Refining a minibinder against the regulatory protein GemA

The starting design is a 92-residue, three-helix minibinder that lies mainly against the N-terminal helix of its target, the regulatory protein GemA from Enterobacteriaceae. All structures and outcomes here come from computation, not experiment.

Target sequence: MNRAQLLRVIHVARRELRLDEATYRQLLKTHCGGESLRVMSDSQLAKAFAVMKKQGFKVTSKEPPSYDKQSAMIRALWKELASSGTVRDGSLSALNKVVQRQTGVARLEWLNNQQASQVIEQLKKWLARVGRRR

Starting design: GPLTPDERLAEESARRMEAIKARYLHDAAGFQRAFEELMQDFERRAAALQGQEPDLDREMDLSEPIQRALKYLLANMLEMMELHERQRRAAQ

Co-folded model of the target and the binder:
Amino acid sequence: MNRAQLLRVIHVARRELRLDEATYRQLLKTHCGGESLRVMSDSQLAKAFAVMKKQGFKVTSKEPPSYDKQSAMIRALWKELASSGTVRDGSLSALNKVVQRQTGVARLEWLNNQQASQVIEQLKKWLARVGRRR
Amino acid sequence: GPLTPDERLAEESARRMEAIKARYLHDAAGFQRAFEELMQDFERRAAALQGQEPDLDREMDLSEPIQRALKYLLANMLEMMELHERQRRAAQ
Repeated sequence: MNRAQLLRVIHVARRELRLDEATYRQLLKTHCGGESLRVMSDSQLAKAFAVMKKQGFKVTSKEPPSYDKQSAMIRALWKELASSGTVRDGSLSALNKVVQRQTGVARLEWLNNQQASQVIEQLKKWLARVGRRR
Repeated sequence: GPLTPDERLAEESARRMEAIKARYLHDAAGFQRAFEELMQDFERRAAALQGQEPDLDREMDLSEPIQRALKYLLANMLEMMELHERQRRAAQ
């Protein structure tokens, strides 16, 4: 990995491990020979990333967020709207009618990434508005 | 309604990553060039959404869609690097 790639993965690793600044700086100092990424060599940065993996940072390549994740999110949001009483018919058939009205596509599973994101945004806004009125 | 600017950037970048993975499945150098172009564009646009300049030495404040996209991009980069290394060793 080059320096830019190392910096990127280290920032993600810190965020995923939820390391506060003091713990993070101590971990870098103790194991990697530097107190901040700015002054560290590429070798020290490679050590920092290796240490974060040992601390439990795992980078998993999951399926693209487009199909399965977006479809699953749409179904979850619909279920929440139905369970809250906001939506009378919680069926997949009723969901597909909403999807068709918003995107022109007849089936949830046929949405492209942009269309699926559009539906997710609308359902999130709807759910957030309901949550504020409780 | 349309995607927010953050969601649009996240979705666009994830699609570009999938295209790059497919196109350069057996071309490590091509993948690295295309990935760096994608990352530079992503970081510039993400920083612009925050009213900032890109700075790899600092952790940026990132919205949820951008954080999720960044994780996805880097996870796929690491997976592709491992794949290309295995291909290189198998060719020796």

From binder helix 2, Glu36, Met39 and Glu43 surround target Arg8. The following loop reaches target His11, Arg14, Arg15 and Arg38. Helix 3 lays Leu70, Lys71 and Leu74 over target Val12, while helix 1 touches target Pro65. Each step mutates the best binder so far, called the reference, which at first is the starting design.

In step 1, the predicted effect of Arg15→Lys + Leu74→Phe is reduced target engagement. Binder Leu74 rests on target Arg8, Val9 and Val12, but the phenyl ring trades both valines for target Met1 and Gln5, suggesting a poorer fit. Binder Lys15 only grazes target Glu109 and Trp110.

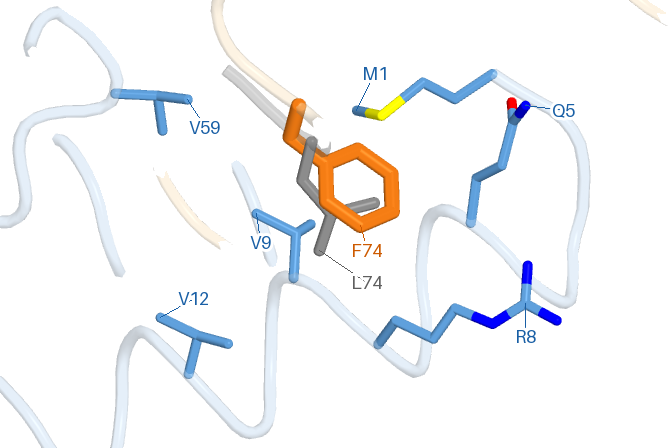
Leu74→Phe, with the old side chain in gray, the new one in orange and target residues, including Arg8, Val9 and Val12, in blue. The close-ups each come from a single predicted structure, whose polar contacts are dashed; the discussion ignores those that don't recur across predictions.

Carrying Met39→Asp + Leu70→Tyr in step 2, the binder is predicted to be severely impaired. The original side chains lie against target Arg8 and Val12, respectively. The variant cannot be placed reliably, so its contacts offer no explanation.

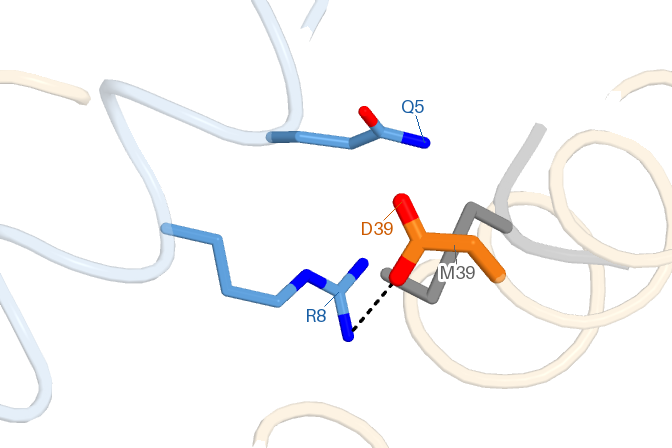
Met39→Asp beside target Gln5 and Arg8.

The Met39→Gln + Asn76→Pro variant of step 3 is a far weaker predicted binder than the reference, again without a dependable pose. Proline lacks a backbone amide hydrogen and may disrupt helix 3, while replacing methionine may loosen the packing on target Arg8.

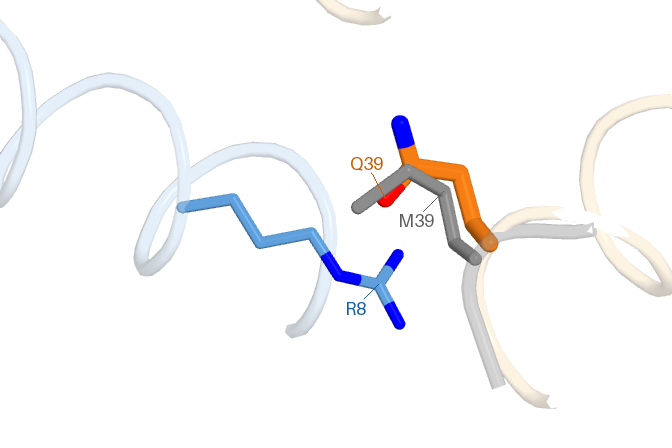
Met39→Gln near target Arg8, with the variant laid onto the earlier pose.

According to the prediction, Glu36→Val + Glu43→Gln in step 4 makes binding far worse. Both binder glutamates form salt bridges with target Arg8, and neither replacement is charged. No trustworthy pose emerges, but the loss of this charge pairing is a plausible cause.

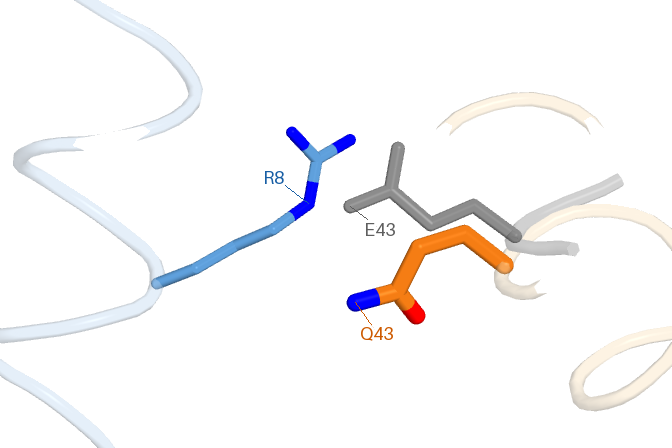
Glu43→Gln beside target Arg8.

In step 5, Gly1→Lys + Glu11→Tyr keeps predicted binding steady, and the reference stays. Binder position 1 makes no lasting contact in either form, and the new tyrosine only brushes target Asp68 and Glu109.

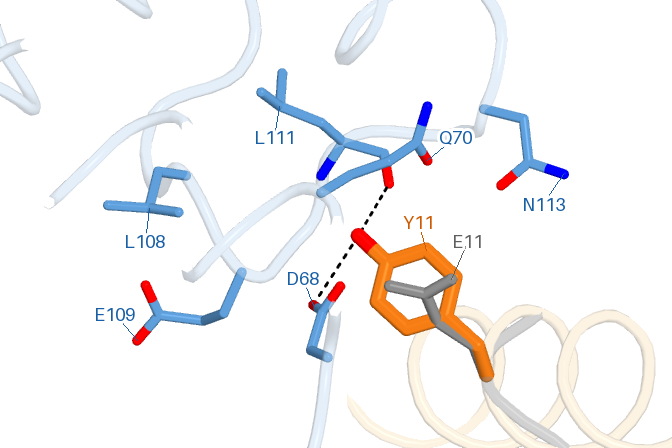
Glu11→Tyr near target Asp68 and Glu109, with the old binder laid onto the new pose.

With Glu11→Ala + Gln32→Glu in step 6, computed engagement is comparable to the reference. The pose shifts, and binder Ala11 meets target Trp110 while binder Ala14 leaves target Pro65. Position 32 loses its hydrogen bond to target Gln5, so gains and losses may cancel.

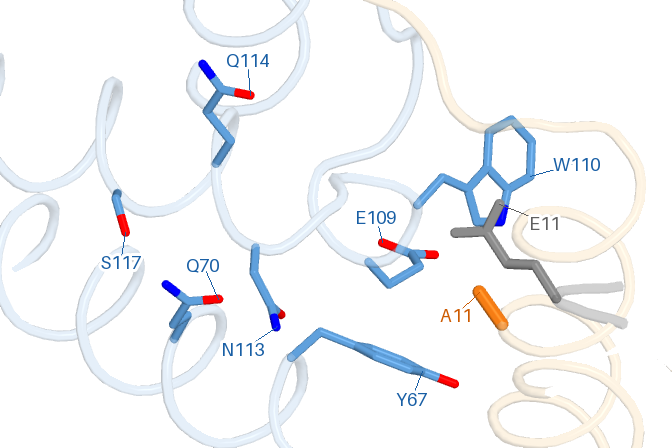
Glu11→Ala near target Tyr67, Glu109 and Trp110.

Carrying Ala14→Phe + Glu79→Leu in step 7, the binder is unchanged in predicted binding. Its Leu79 gains a contact with target Ser61, but its residues 14 and 72 both lose target Pro65. A larger side chain does not guarantee more contact.

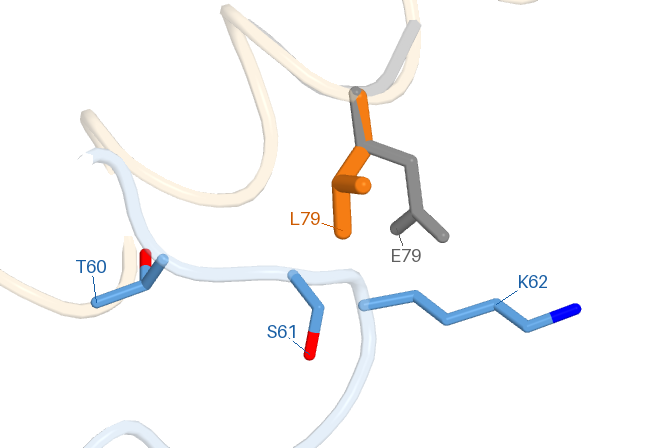
Glu79→Leu near target Thr60, Ser61 and Lys62, with the old binder laid onto the new pose.

The Leu56→Ile + Met77→Thr variant of step 8 is modelled as a weaker binder. Isoleucine keeps the backbone hydrogen bond to target His11 but trades target Ala4 for Arg38, and the shorter threonine hardly reaches target Gln5. A salt bridge forms to target Arg38 as another to target Arg14 breaks. Both replacements branch close to the backbone, and either may fit less well.

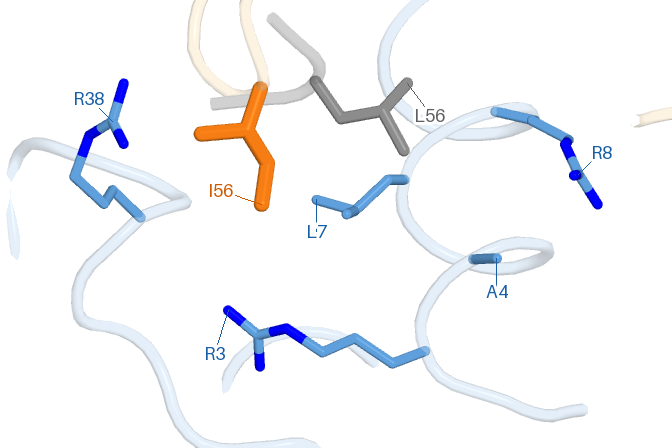
Leu56→Ile among target Ala4, Leu7 and Arg38.

In step 9, the Ala75→Ile + Asn76→Leu variant is predicted to bind about as well as the reference. Isoleucine keeps target Val59 and adds Ser61, which binder position 76 no longer touches. Binder Asp55 also pairs with target Arg38, with no net benefit. The starting design remains the reference.

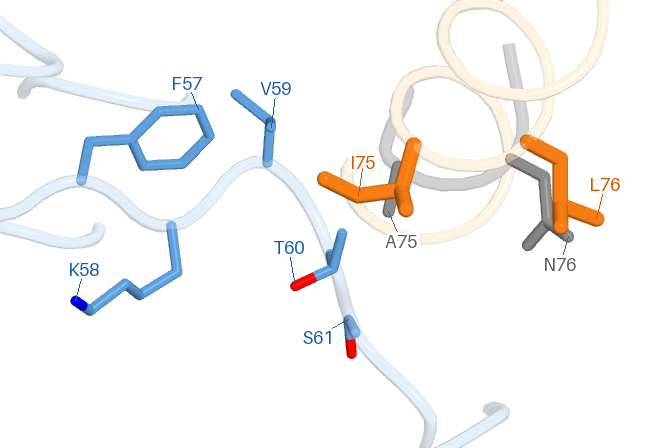
Ala75→Ile + Asn76→Leu near target Val59 and Ser61.

In step 10, Gln32→Glu + Leu70→Gln raises predicted binding, and this variant becomes the reference. Binder Gln70 still covers target Val12, and its amide adds a hydrogen bond to target Arg15 that a leucine side chain cannot make. In the binder loop, Glu59 settles against target His11 and Met60 loses its backbone bond to target Arg15. Binder Glu32 again gives up the bond to target Gln5, so Gln70 is the likelier contributor, though it is not tested alone.

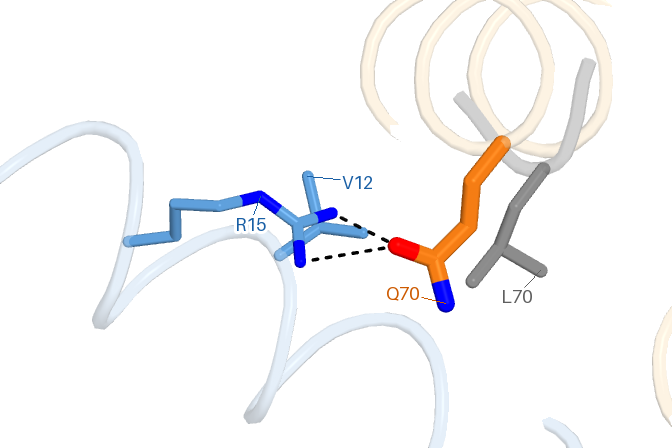
Leu70→Gln beside target Val12 and Arg15.

The computed effect of Leu74→Asp + Met81→Phe in step 11 is sharply reduced engagement. Aspartate leaves target Arg8 and Val9 to pair with target Arg15, and position 81 moves from target Met1 to Gln5 and Val9. The pose shifts, and binder Leu56 loses its bond to target His11. A charge probably suits this nonpolar patch poorly.

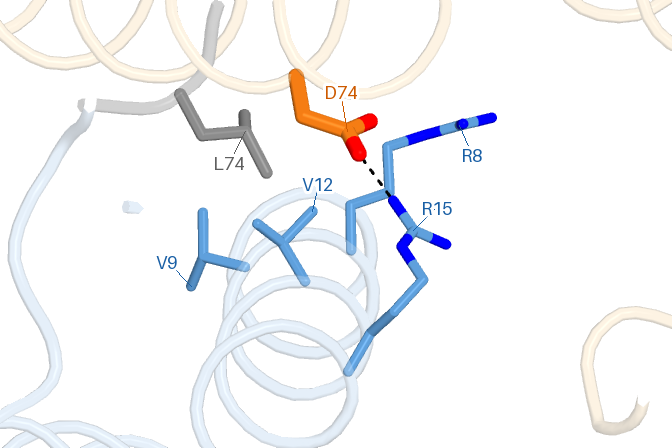
Leu74→Asp among target Arg8, Val9, Val12 and Arg15.

Carrying Glu7→Ala + Leu74→Phe in step 12, the binder is expected to be greatly impaired. Position 7 stays off the target, and this time the ring keeps leucine's partners. However, the pose moves, parting binder Glu11, Glu59 and Lys71 from target Tyr67, His11 and Val12, respectively, perhaps to accommodate the bulk.

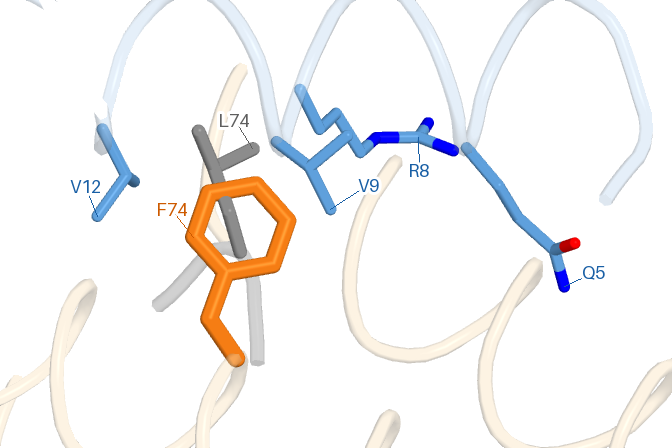
Leu74→Phe among target Gln5, Arg8, Val9 and Val12.

Set against the reference, the Pro2→Ser + Ala10→Arg variant of step 13 is a weaker predicted binder. Serine makes no stable contact, and arginine only skims target Trp110. The binder shifts and loses packing on target Pro65 and Tyr67, which may explain the decline.

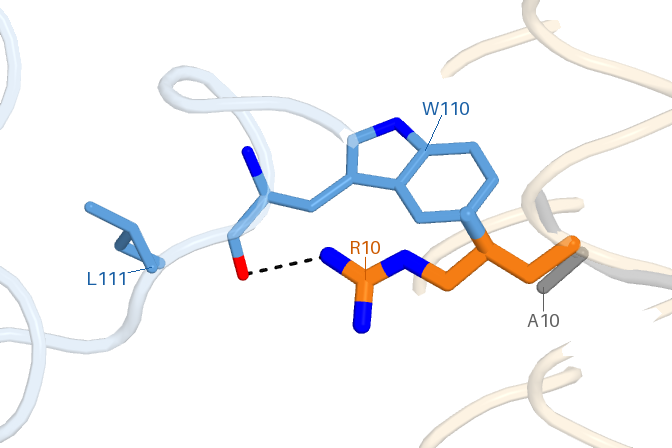
Ala10→Arg near target Trp110 and Leu111, with the old binder laid onto the new pose.

According to the prediction, the Glu32→Ser + Gln67→Leu variant of step 14 binds worse. Serine loses the light contact with target Asn2 and Gln5. Leucine still lies against target Arg15 but has no polar group to offer it. Other contacts are both gained and lost, leaving the cause unclear.

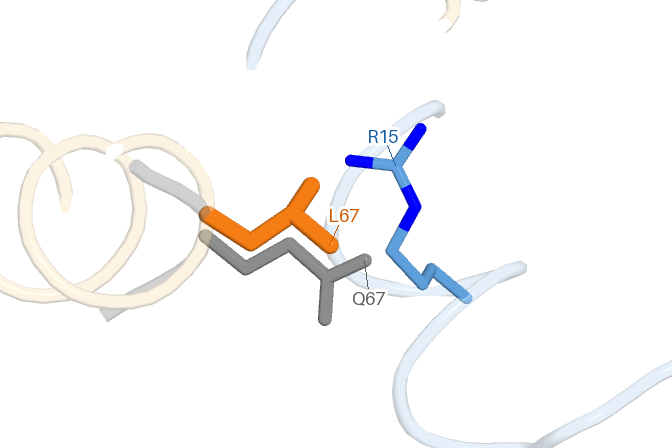
Gln67→Leu beside target Arg15.

In step 15, Glu11→Val + Arg15→Gln keeps modelled binding steady and is not carried forward. Valine retains target Tyr67 and adds Trp110, while glutamine rests on that tryptophan and hydrogen-bonds to its backbone. Extra contacts from helix 1 appear to count for little.

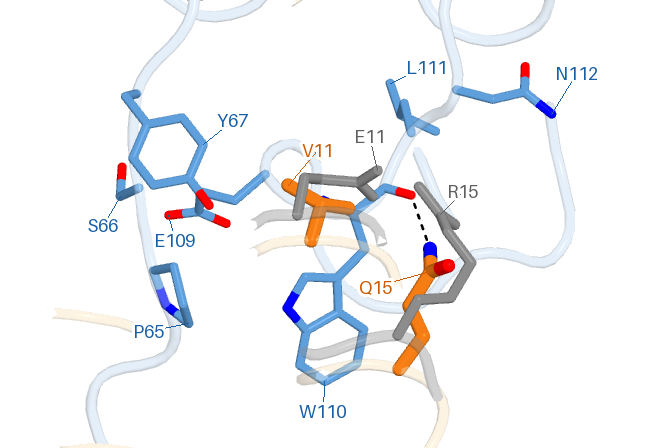
Glu11→Val + Arg15→Gln near target Tyr67 and Trp110.

With Glu11→Val + Leu74→Tyr in step 16, predicted engagement falls far below the reference. Tyrosine leaves target Val9 and Val12, and binder Glu36 and Met39 lose their hold on target Arg8. Binder Val11 makes only faint contacts but is tolerated in step 15, so suspicion falls on the tyrosine.

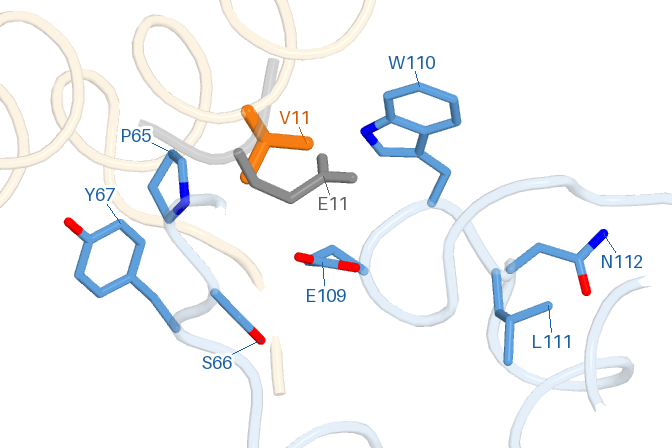
Glu11→Val near target Pro65, Tyr67 and Trp110.

Carrying Leu3→Lys + Glu7→Asn in step 17, the binder is essentially unchanged in computed binding, and the reference stays. Lysine grazes target Gly104 and Val105, and asparagine brushes target Trp110. The pose shifts, taking binder Ala14 off target Pro65.

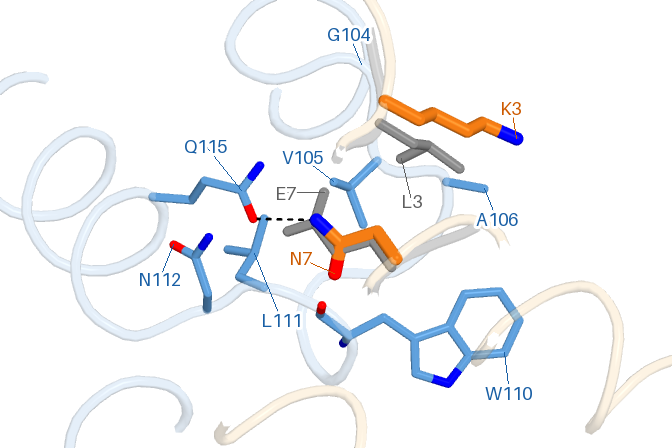
Leu3→Lys + Glu7→Asn near target Gly104, Val105 and Trp110, with the old binder laid onto the new pose.

The Phe42→Trp + Leu62→Tyr variant of step 18 is a stronger predicted binder and becomes the reference. Neither new ring holds a contact with the target, so direct interactions do not explain the gain. The pose shifts, and binder Arg58 gains a backbone hydrogen bond to target His11, while some packing on target Met1, Pro65 and Tyr67 disappears. The rings may act indirectly by reshaping the binder's loop.

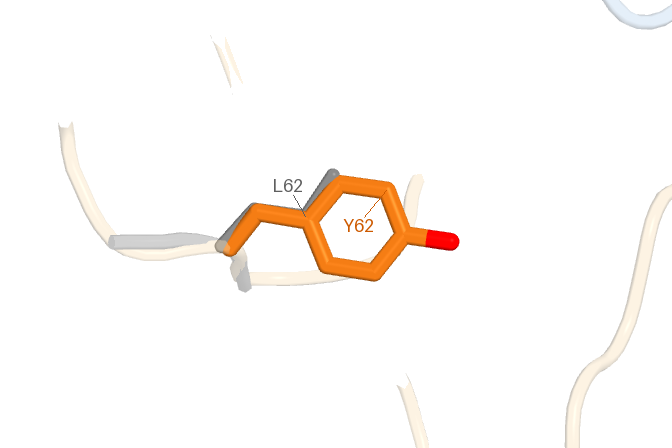
Leu62→Tyr, with the old binder laid onto the new pose and no target residue near enough to draw.

The best design overall carries Gln32→Glu + Phe42→Trp + Leu62→Tyr + Leu70→Gln. It is predicted to bind far better than the start, and its interface is modelled with confidence.

Final design: GPLTPDERLAEESARRMEAIKARYLHDAAGFERAFEELMQDWERRAAALQGQEPDLDREMDYSEPIQRAQKYLLANMLEMMELHERQRRAAQ

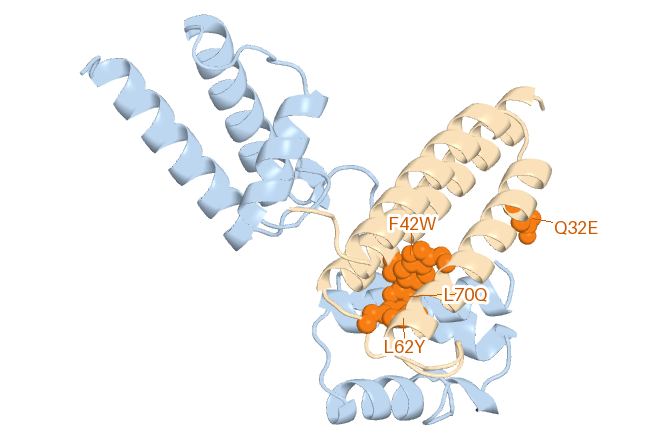
The final complex, with the target pale blue, the binder pale orange and the mutated side chains as orange spheres.

The predictions favor a binder centered on GemA's N-terminal helix, with acidic side chains at binder positions 36 and 43 and methionine at 39 around target Arg8. They favor leucine at 74 against target Val9 and Val12, and glutamine at 70 to combine packing with a hydrogen bond to target Arg15. In the binder loop, the favored arrangement has Leu56 on target Ala4 and Leu7, backbone bonds to target His11, and acidic residues facing target Arg14 and Arg38. Tryptophan at binder position 42 and tyrosine at 62 are favored as a pair, whereas extra contacts near target Trp110 or Ser61 bring no clear gain.

Because the mutations come in pairs, blame for any one is an inference. Still, the predictions argue against an aromatic or acidic residue at binder position 74, proline within helix 3, and removing the side chains that hold target Arg8.